Designing a minibinder against Lipocalin-5 1

Target, Lipocalin-5 1 from hard ticks (Ixodidae): MFSKFPFAVAITDSDNDTIFECVTAKRAWFNMDTKRGEYIWLLRGHDGKPQKTIAFYVAEGKSPDTFLYMEGSEDAQPEIGTFYYTDYENCGVIDMPYHGGQCALWASEAGKDSLPQRCLEEFSKHCGVGTPKYSKDICSDEEIMYW

Starting binder, 76 residues: GVDVSMFREMEYKGAELISIEAVLTRNKTLFLFMLFKFDSGKYLNLDVIIKFKDEEDLERKLDEVAEAVKERVERR

The two are predicted to dock like this:
């Protein structure tokens, strides 16, 4: 999964807390041989809220549908996340016990504005009723420059 | 830490830099995450991803990026 998603945005999750609104994740690196990598989460909020970054280091879990994540350092205490669904192109439904638990639908760059209906159905199946976390009405514009 | 003061000290006609955060990764990539507020009241999140060879290359690229960011923001 991580090899297929250099960018992701949280579309909806099971939490009604606003701290995770307009969250994107950018893959800083991923090693195909070790299956280890780093994602940088951007917690932006809306309308001038201070942005915050969180580094997450990822590794293979004990089973194909699980992964380990470590906040801030590869030496941090790992926690276990679960992939409930992915189409390896547009979306993933991921459950992480981070900050009281987040069962979320994440979209790729390609999928964020045109999600397949199955992505939404699988989210509802595994996570229940969601709270929207991304839209053009909620989130400020984003532009990316590469140098 | 990476010194990003040049971005805070720069003037942006029609906008204000609200925040900037820099994240340096082990693969010689620097992420700059900037939030701008325009006189219209609208916001822009501008992310710059800089790949560099060494410290000298990064310093040169930061100067180039600072000018490019100013131009992009002012043209918005």
């Amino acid at each position: 999964m991580f090899s297929k998603f250099p960018f992701a945005v949280a579309i909806t999750d099971s939490d009604n807390d606003t701290i995770f609104e307009c969250v994107t994740a950018k893959r800083a690196w991923f090693n195909m041989d070790t299956k280890r990598g780093e994602y940088i989460w951007l917690l932006r909020g809306h309308d001038g809220k201070p942005q915050k970054t969180i580094a997450f280091y990822v590794a293979e879990g004990k089973s194909p549908d699980t992964f380990l994540y470590m906040e801030g350092s590869e030496d941090a205490q790992p926690e276990i996340g679960t992939f409930y669904y992915t189409d390896y192109e547009n979306c993933g439904v991921i459950d992480m016990p981070y900050h009281g638990g987040q069962c979320a639908l994440w979209a790729s760059e390609a999928g964020k504005d045109s999600l397949p209906q199955r992505c939404l159905e699988e989210f509802s199946k595994h996570c229940g009723v969601g709270t929207p976390k991304y839209s053009k009405d909620i989130c400020s514009d984003e532009e990316i420059m590469y140098w | 830490g990476v010194d990003v003061s040049m971005f805070r000290e720069m003037e942006y006609k029609g906008a204000e830099l609200i925040s900037i955060e820099a994240v340096l990764t082990r693969n010689k990539t620097l992420f700059l995450f900037m939030l701008f507020k325009f006189d219209s009241g609208k916001y822009l999140n501008l992310d710059v991803i800089i790949k560099f060879k060494d410290e000298e290359d990064l310093e040169r690229k930061l100067d180039e990026v600072a000018e490019a960011v100013k131009e992009r923001v002012e043209r918005r």

The site has two main parts. The binder's third strand pairs with the target's terminal strand, Glu143 to Trp147, while its second helix covers that tryptophan. The binder's first two strands lie against a target patch that includes Lys26, Ala28, Ile40, Leu42 and Thr53.

None of these binders has been made or tested, and all structures and binding effects are computed. Every mutation is in the binder, and each mutant is built on and compared with the best design so far.

1. Thr25 rests on target Ala28, Tyr43 on target Asp47 and Gly48, and Leu44 on target Asp141 to Glu143. Arg72 forms a salt bridge with target Glu143. What's the binding verdict on Thr25Arg, Tyr43Asn, Leu44Lys and Arg72Asn together? Prediction: unfavorable, with much weaker binding. No reliable complex emerges. Crowding at position 25 or loss of the salt bridge could contribute, but the mutations cannot be judged separately.

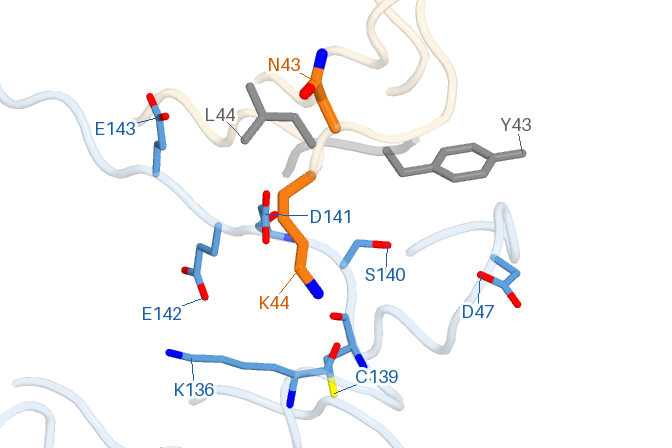
Leu44Lys and Tyr43Asn, overlaid on the earlier pose near target Asp47 and Asp141 to Glu143, with old side chains gray, new ones orange and target residues blue. Only one of the repeated predictions is pictured each time, with dashes for its possible hydrogen bonds; some don't hold up in repeat predictions, and the text doesn't count them.

2. Tyr43 lies against the target's Asp47 loop, and Lys51 pairs through its backbone with target Trp147. Do Tyr43Asn and Lys51Leu affect binding? Prediction: they seem to, and binding weakens. Leu51 keeps the backbone pairing, but Asn43 only grazes the target. Binder Asn27 and Phe33 each lose a hydrogen bond, suggesting a looser fit beyond the mutated positions.

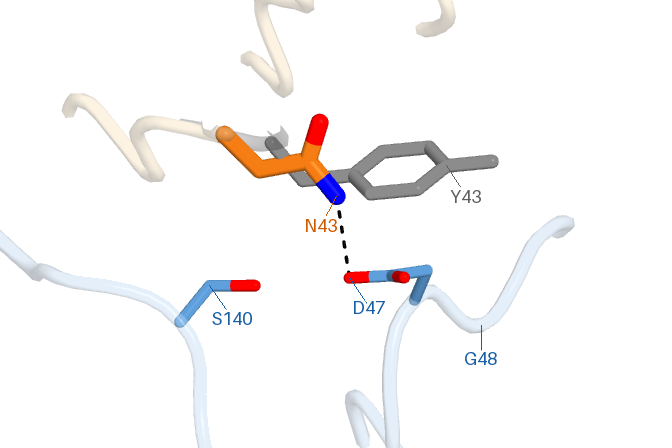
Tyr43Asn beside target Asp47, Gly48 and Ser140.

3. Leu46 packs against target Glu143 and Met145. Its neighbor, binder Asp47, pairs with their backbone and forms salt bridges with target Lys26 and Arg44. Does the Leu46Arg, Asp47Arg mutant bind more tightly than the best design so far? Prediction: no, far less tightly. The binder finds no dependable placement. Arg47 would face two positive side chains, and Arg46 would put charge where leucine meets methionine, so either may be harmful.

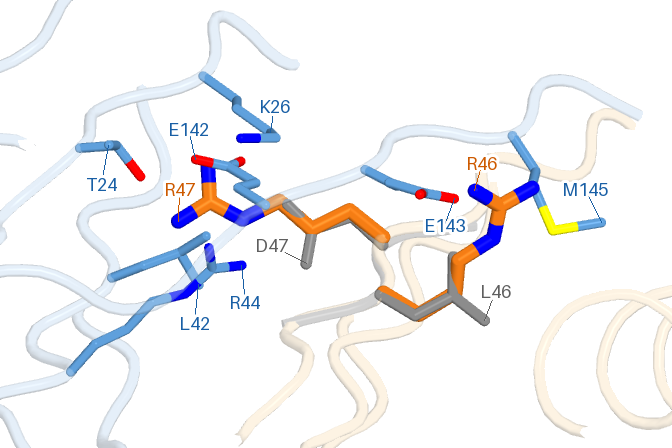
Asp47Arg and Leu46Arg, overlaid on the earlier pose near target Lys26, Arg44, Glu143 and Met145.

4. Phe33, in the second strand, touches target Lys26, Ile40, Leu42 and Thr53. Leu44 lies along the target's acidic stretch. Is binding lower or higher after Phe33Asn and Leu44His? Prediction: much lower. The complex becomes uncertain. A small polar asparagine probably cannot cover the hydrophobic patch beneath the ring, though His44 may share the blame.

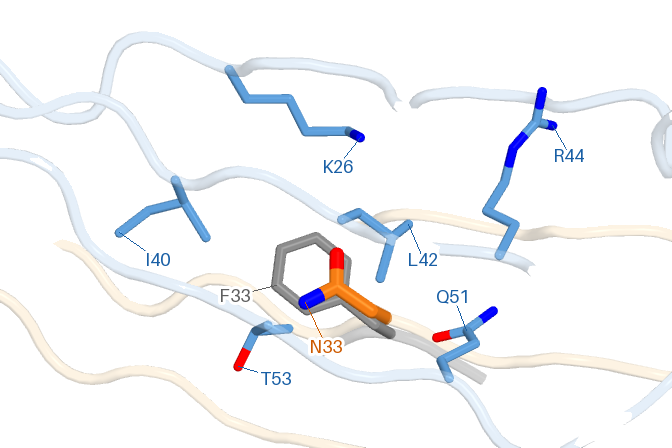
Phe33Asn with target Lys26, Ile40, Leu42 and Thr53.

5. Leu46 sits against target Glu143 and Met145. Does Leu46Lys alone weaken or strengthen binding? Prediction: it weakens binding greatly. There is no convincing pose, even though the nearby glutamate might seem to welcome lysine. Nonpolar packing against Met145 likely matters more here than a possible charge pair.

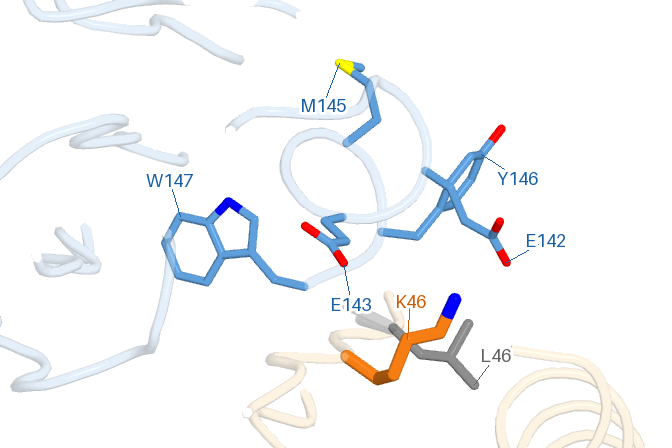
Leu46Lys near target Glu143, Met145 and Trp147.

6. Binder Asp47 touches target Ile144 and bridges to target Lys26 and Arg44, with the like charge of target Glu142 close by. What's the verdict on Asp47Glu? Prediction: favorable, with stronger binding. Glu47 keeps the backbone pairing and the Lys26 salt bridge but gives up the one to Arg44. Binder Asn45 gains hydrogen bonds to target Ser140 and Asp141. The longer side chain may let the strand settle better while still reaching the lysine. This mutation is carried forward.

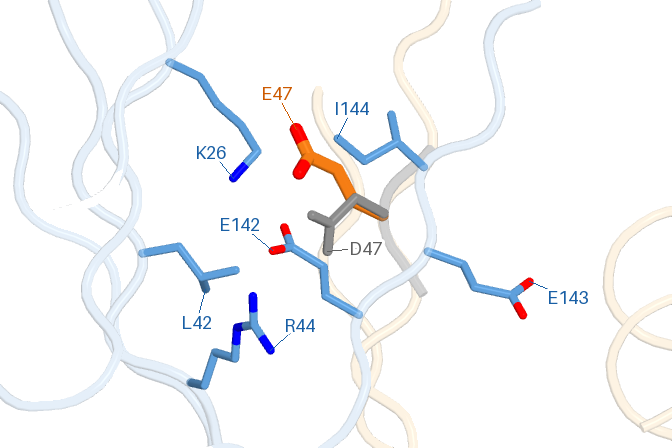
Asp47Glu among target Lys26, Arg44, Glu142 and Ile144.

7. Phe31, in the second strand, now packs against target Ala28 and Ile40. Tyr43 touches target His46 and hydrogen-bonds to target Asp47. Do Phe31Trp and Tyr43His affect binding? Prediction: they appear to, and binding improves. Trp31 reaches target Lys26 as well, and Phe33 regains its contact with that lysine. His43 stays against the loop without the hydrogen bond. The broader indole plausibly covers the patch better, although neither mutation is tried alone. Both are kept.

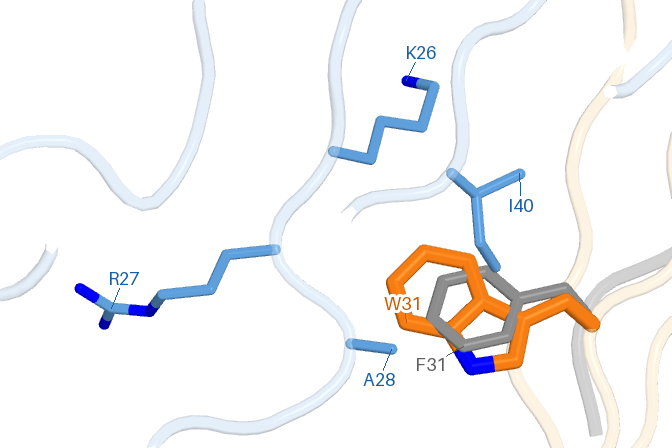
Phe31Trp against target Lys26, Ala28 and Ile40.

8. Arg72, on the second helix, pairs its charge with target Glu143. Does the Arg72Lys mutant bind more tightly than the best design so far? Prediction: no, about as tightly. Lysine preserves the salt bridge and also touches target Met145. Either positive side chain seems to serve, and arginine stays.

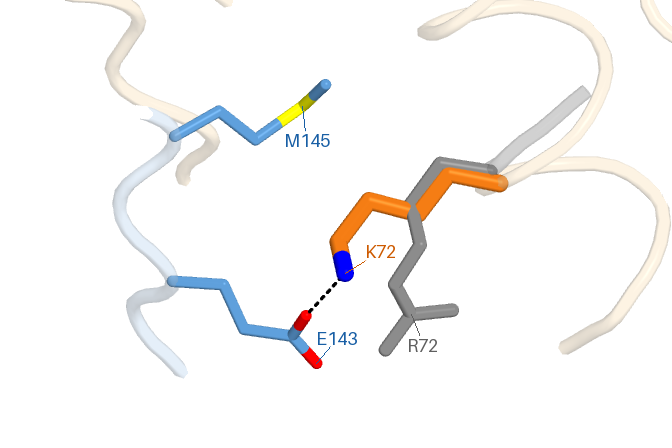
Arg72Lys beside target Glu143 and Met145.

9. Ser19, in the first strand, hydrogen-bonds to target Gln51, while Ser40, in a loop, has no lasting target contact. Lys51 pairs with the backbone of target Trp147, and Val69 brushes target Met145. Is binding lower or higher after Ser19Asp, Ser40Asp, Lys51Arg and Val69Ile? Prediction: higher. Asp19 packs against Gln51 and bonds to its backbone, while the other three positions keep their roles. Binder Glu21 gains contact with Gln51, and Asn27 with target Ala28 and Trp29. A snugger edge to the interface may explain the gain, but no single mutation can claim it. All four are carried forward.

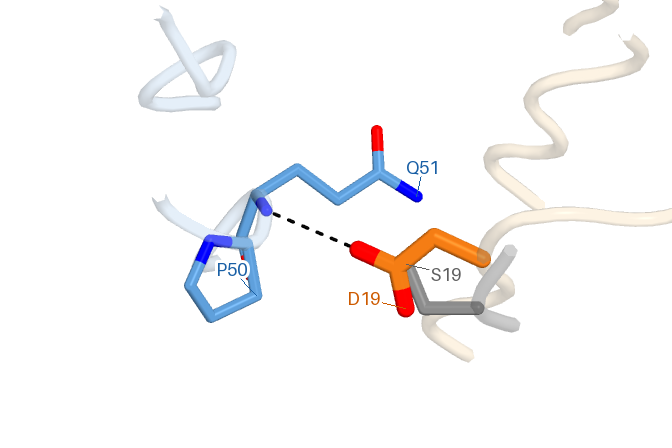
Ser19Asp beside target Pro50 and Gln51.

10. Ile20 only skims target Gln51, and Leu44 now makes just a glancing contact with target Glu143. Do Ile20Arg and Leu44Ile weaken or strengthen binding? Prediction: they weaken it sharply. Both new residues remain marginal to the interface, and binder Ile49 loses contact with target Ile144. The contacts do not explain so large a drop, and strain in the binder's own fold is only a guess.

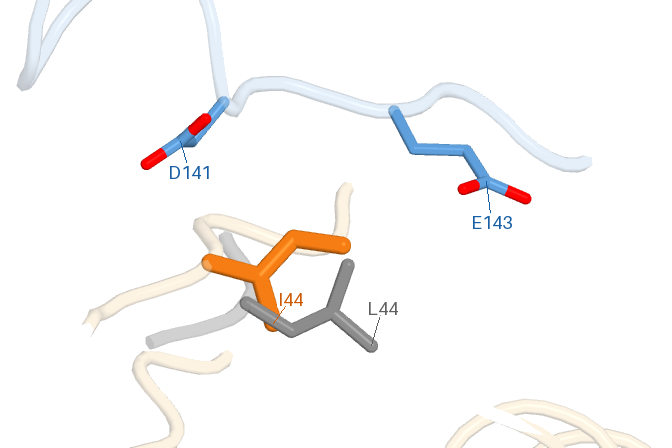
Leu44Ile near target Asp141 and Glu143.

11. Glu47 packs against target Lys26 and Ile144, forms a salt bridge with the lysine and pairs with the terminal strand. What's the verdict on Glu47Gly? Prediction: unfavorable, with far weaker binding. No trustworthy pose remains. Glycine can still make backbone hydrogen bonds, so the likely causes are the missing side chain and a floppier strand.

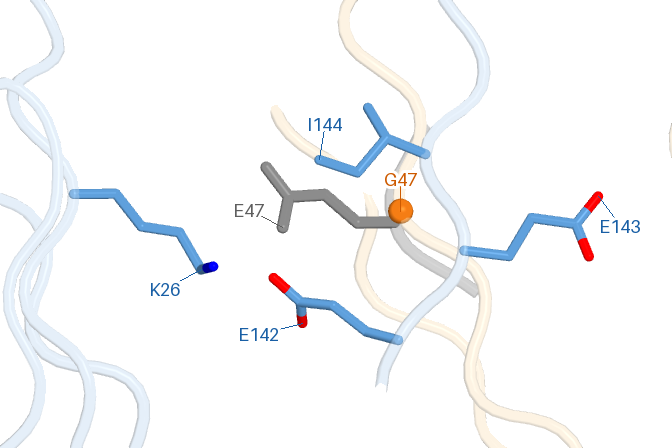
Glu47Gly, overlaid on the earlier pose near target Lys26, Glu142 and Ile144.

12. Asn27, in a loop, bonds to the backbone of target Ala28 and touches target Trp29. Phe33 spans target Lys26, Ile40, Leu42 and Thr53. Do Asn27Asp and Phe33Leu affect binding? Prediction: they seem to, and binding falls steeply. Asp27 loses the hydrogen bond, perhaps because it lacks an amide donor. Leu33 keeps a backbone bond to target Gln51 but packs only against Leu42, suggesting that it is too small for the patch. Either loss could matter.

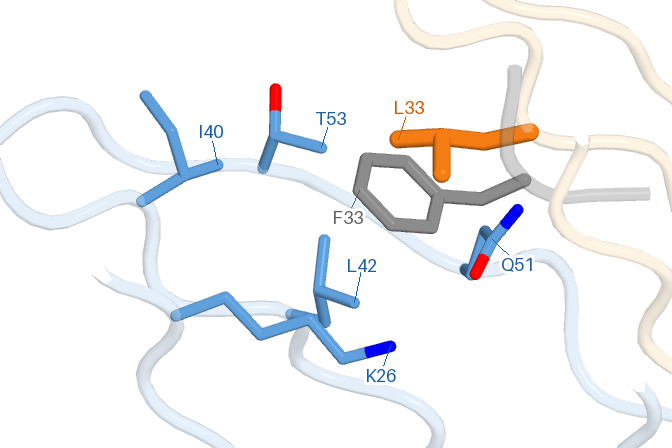
Phe33Leu with target Lys26, Ile40, Leu42 and Thr53.

13. Asp19 bonds to target Gln51, which Met34 scarcely reaches. Ile50 and Val65 both pack against target Trp147. Does a mutant with Asp19Leu, Met34Phe, Ile50His and Val65Ile bind more tightly than the best design so far? Prediction: no, much less tightly. Its placement is unreliable. Leucine cannot make a side-chain hydrogen bond, and the changes around the tryptophan may spoil a close nonpolar fit, but their shares are unknown.

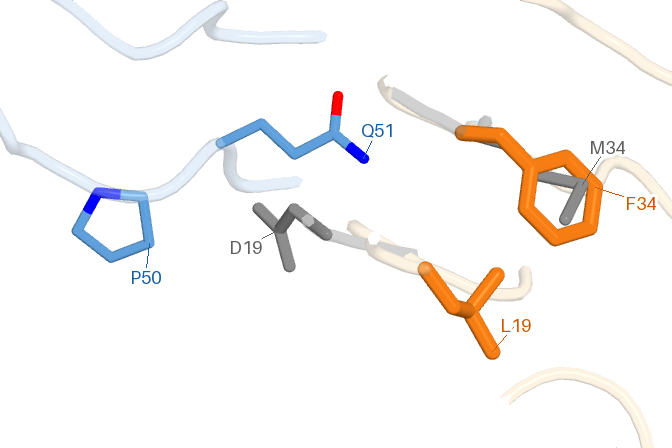
Asp19Leu and Met34Phe, overlaid on the earlier pose beside target Pro50 and Gln51.

14. Asp19 lies against target Gln51, and Trp31 covers target Lys26, Ala28 and Ile40. Is binding lower or higher after Asp19Ser and Trp31Tyr? Prediction: far lower. Ser19 keeps the bond to the Gln51 backbone, but neither it nor binder Glu21 packs against that residue. Tyr31 falls short of Lys26. These losses mirror gains in mutants 7 and 9, which supports aspartate and tryptophan without separating their effects.

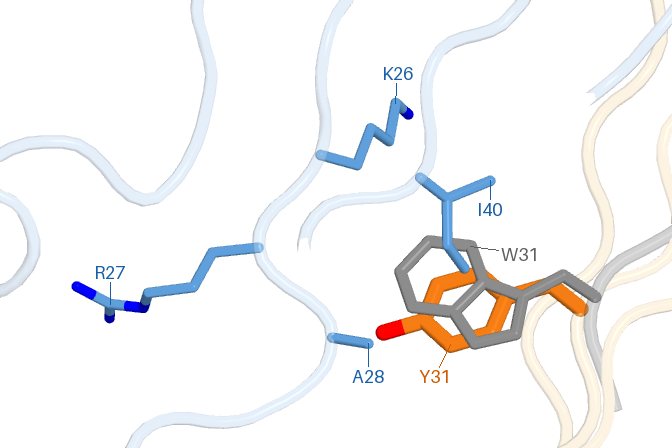
Trp31Tyr against target Lys26, Ala28 and Ile40.

15. Asn45 touches target Glu142 and pairs with the backbone of target Glu143. Does Asn45Arg weaken or strengthen binding? Prediction: neither, as binding holds about steady. Arg45 adds hydrogen bonds to target Lys49 and Ser140, but approaches the like charge of target Arg44, and binder Asp19 and Glu21 lose contact with target Gln51. Gains and losses probably cancel, and asparagine stays.

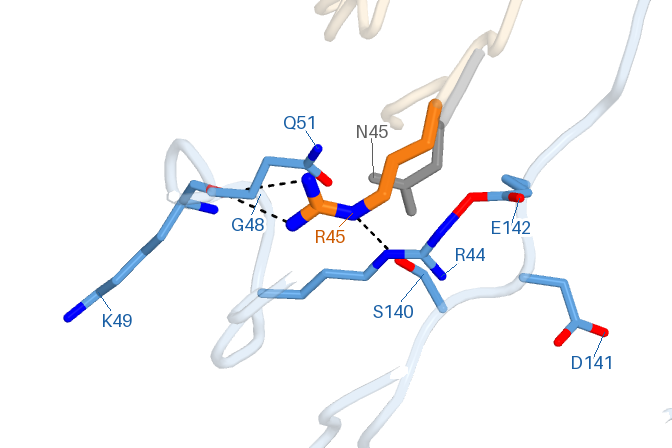
Asn45Arg among target Arg44, Lys49, Ser140 and Glu142.

16. Asn27 meets target Ala28 and Trp29. Arg51 pairs with the backbone of target Trp147, against which Lys61 and Ala68 pack. What's the verdict on Asn27Trp, Arg51Phe, Lys61Ile and Ala68Tyr? Prediction: unfavorable, with much weaker binding. No clear binding arrangement is found. Large rings at positions 27 and 68 may crowd places that suit smaller residues, although any of the four could contribute.

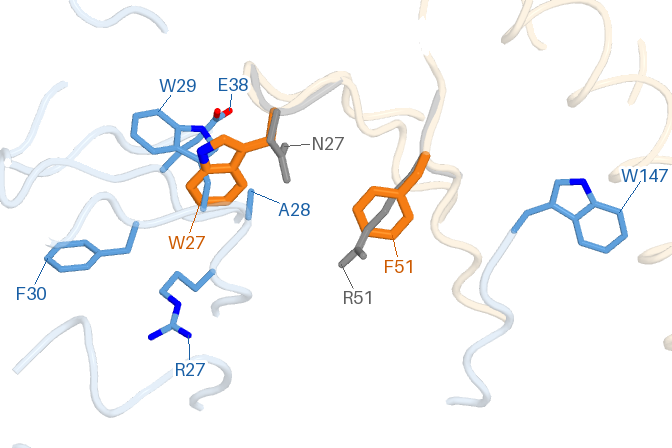
Asn27Trp and Arg51Phe, overlaid on the earlier pose near target Ala28, Trp29 and Trp147.

17. Glu21 hydrogen-bonds to target Thr53, and Glu64 to target Trp147. Met34 grazes target Gln51, and Asn45 rests on target Glu142. Do Glu21Val, Met34Asn, Asn45Ser and Glu64Val affect binding? Prediction: they appear to, and binding weakens greatly. The complex cannot be modelled with confidence. Neither valine can replace a glutamate's hydrogen bond, which is one possible cause among several.

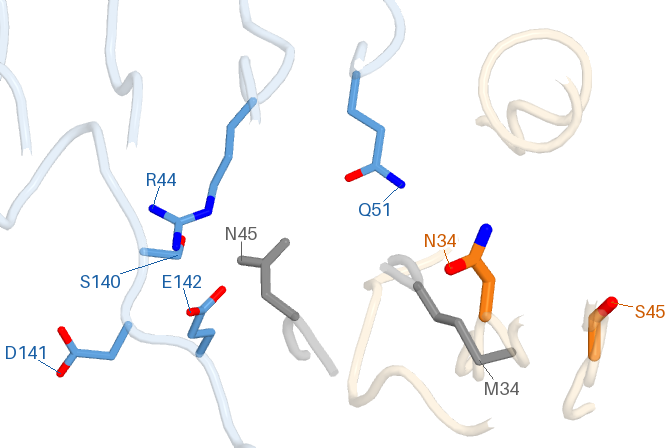
Asn45Ser and Met34Asn, overlaid on the earlier pose near target Arg44, Gln51 and Glu142.

18. Asp19 bonds to target Gln51, while Arg26, in a loop, touches target Trp29 and forms a salt bridge with target Glu74. Asn45 and Leu46 line target Glu142, Glu143 and Met145. Does a mutant with Asp19Val, Arg26Leu, Asn45Tyr and Leu46Asn bind more tightly than the best design so far? Prediction: no, far less tightly. It has no well-defined pose. A polar residue at position 46 again accompanies a large loss, though removing the charges at 19 and 26 may also count.

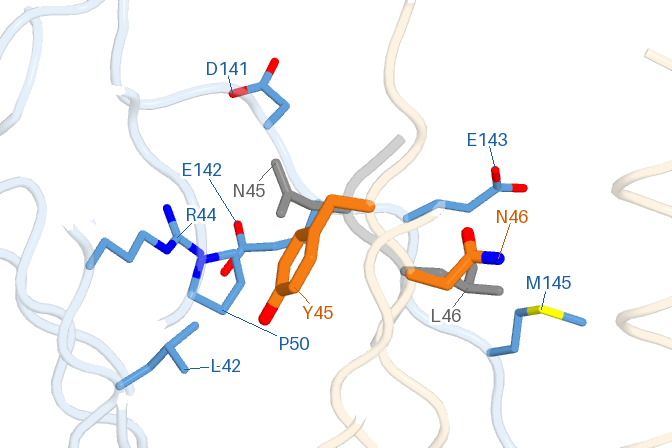
Asn45Tyr and Leu46Asn near target Arg44, Glu142, Glu143 and Met145.

The best design overall is mutant 9, which carries Ser19Asp, Phe31Trp, Ser40Asp, Tyr43His, Asp47Glu, Lys51Arg and Val69Ile. It is predicted to bind far better than the starting binder, with a confidently modelled interface.

Final binder: GVDVSMFREMEYKGAELIDIEAVLTRNKTLWLFMLFKFDDGKHLNLEVIIRFKDEEDLERKLDEVAEAIKERVERR

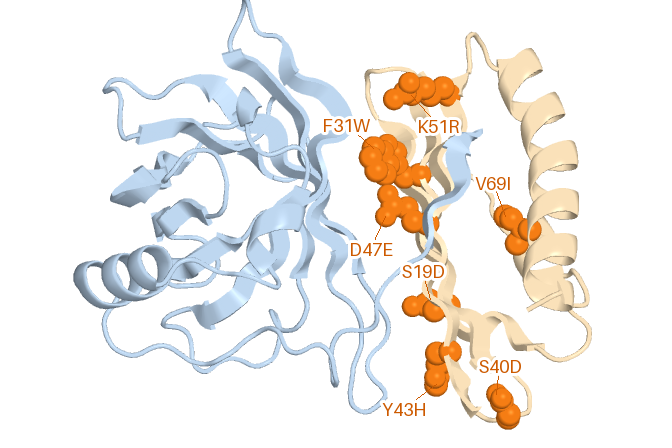
The whole final complex, with the target pale blue, the binder pale orange and the side chains that differ from the start as orange spheres.

What does this target want from a binder? The predictions favor a strand, binder positions 45 to 51, that pairs with the target's terminal strand. Single mutations give the firmest guidance here: hydrophobic leucine at 46 against target Met145, and an acid at 47 facing target Lys26, with glutamate preferred to aspartate. Position 45 accepts asparagine or arginine, and helix position 72 accepts arginine or lysine opposite target Glu143.

With less certainty, because the mutations come in groups, the predictions favor large aromatics over the target's Ile40 patch: tryptophan at 31 and phenylalanine at 33. They also favor keeping Ile50, Lys61, Glu64, Val65 and Ala68 around target Trp147. At the rim, the favored design has polar partners: Asp19 for target Gln51, Glu21 for target Thr53, Arg26 for target Glu74 and Asn27 for the backbone of target Ala28.

The predictions argue against charged or polar residues at 46, glycine or a positive charge at 47, and smaller side chains at 31 and 33. Even residues at the fringe deserve care, since changing 20 and 44 together brings a large predicted loss.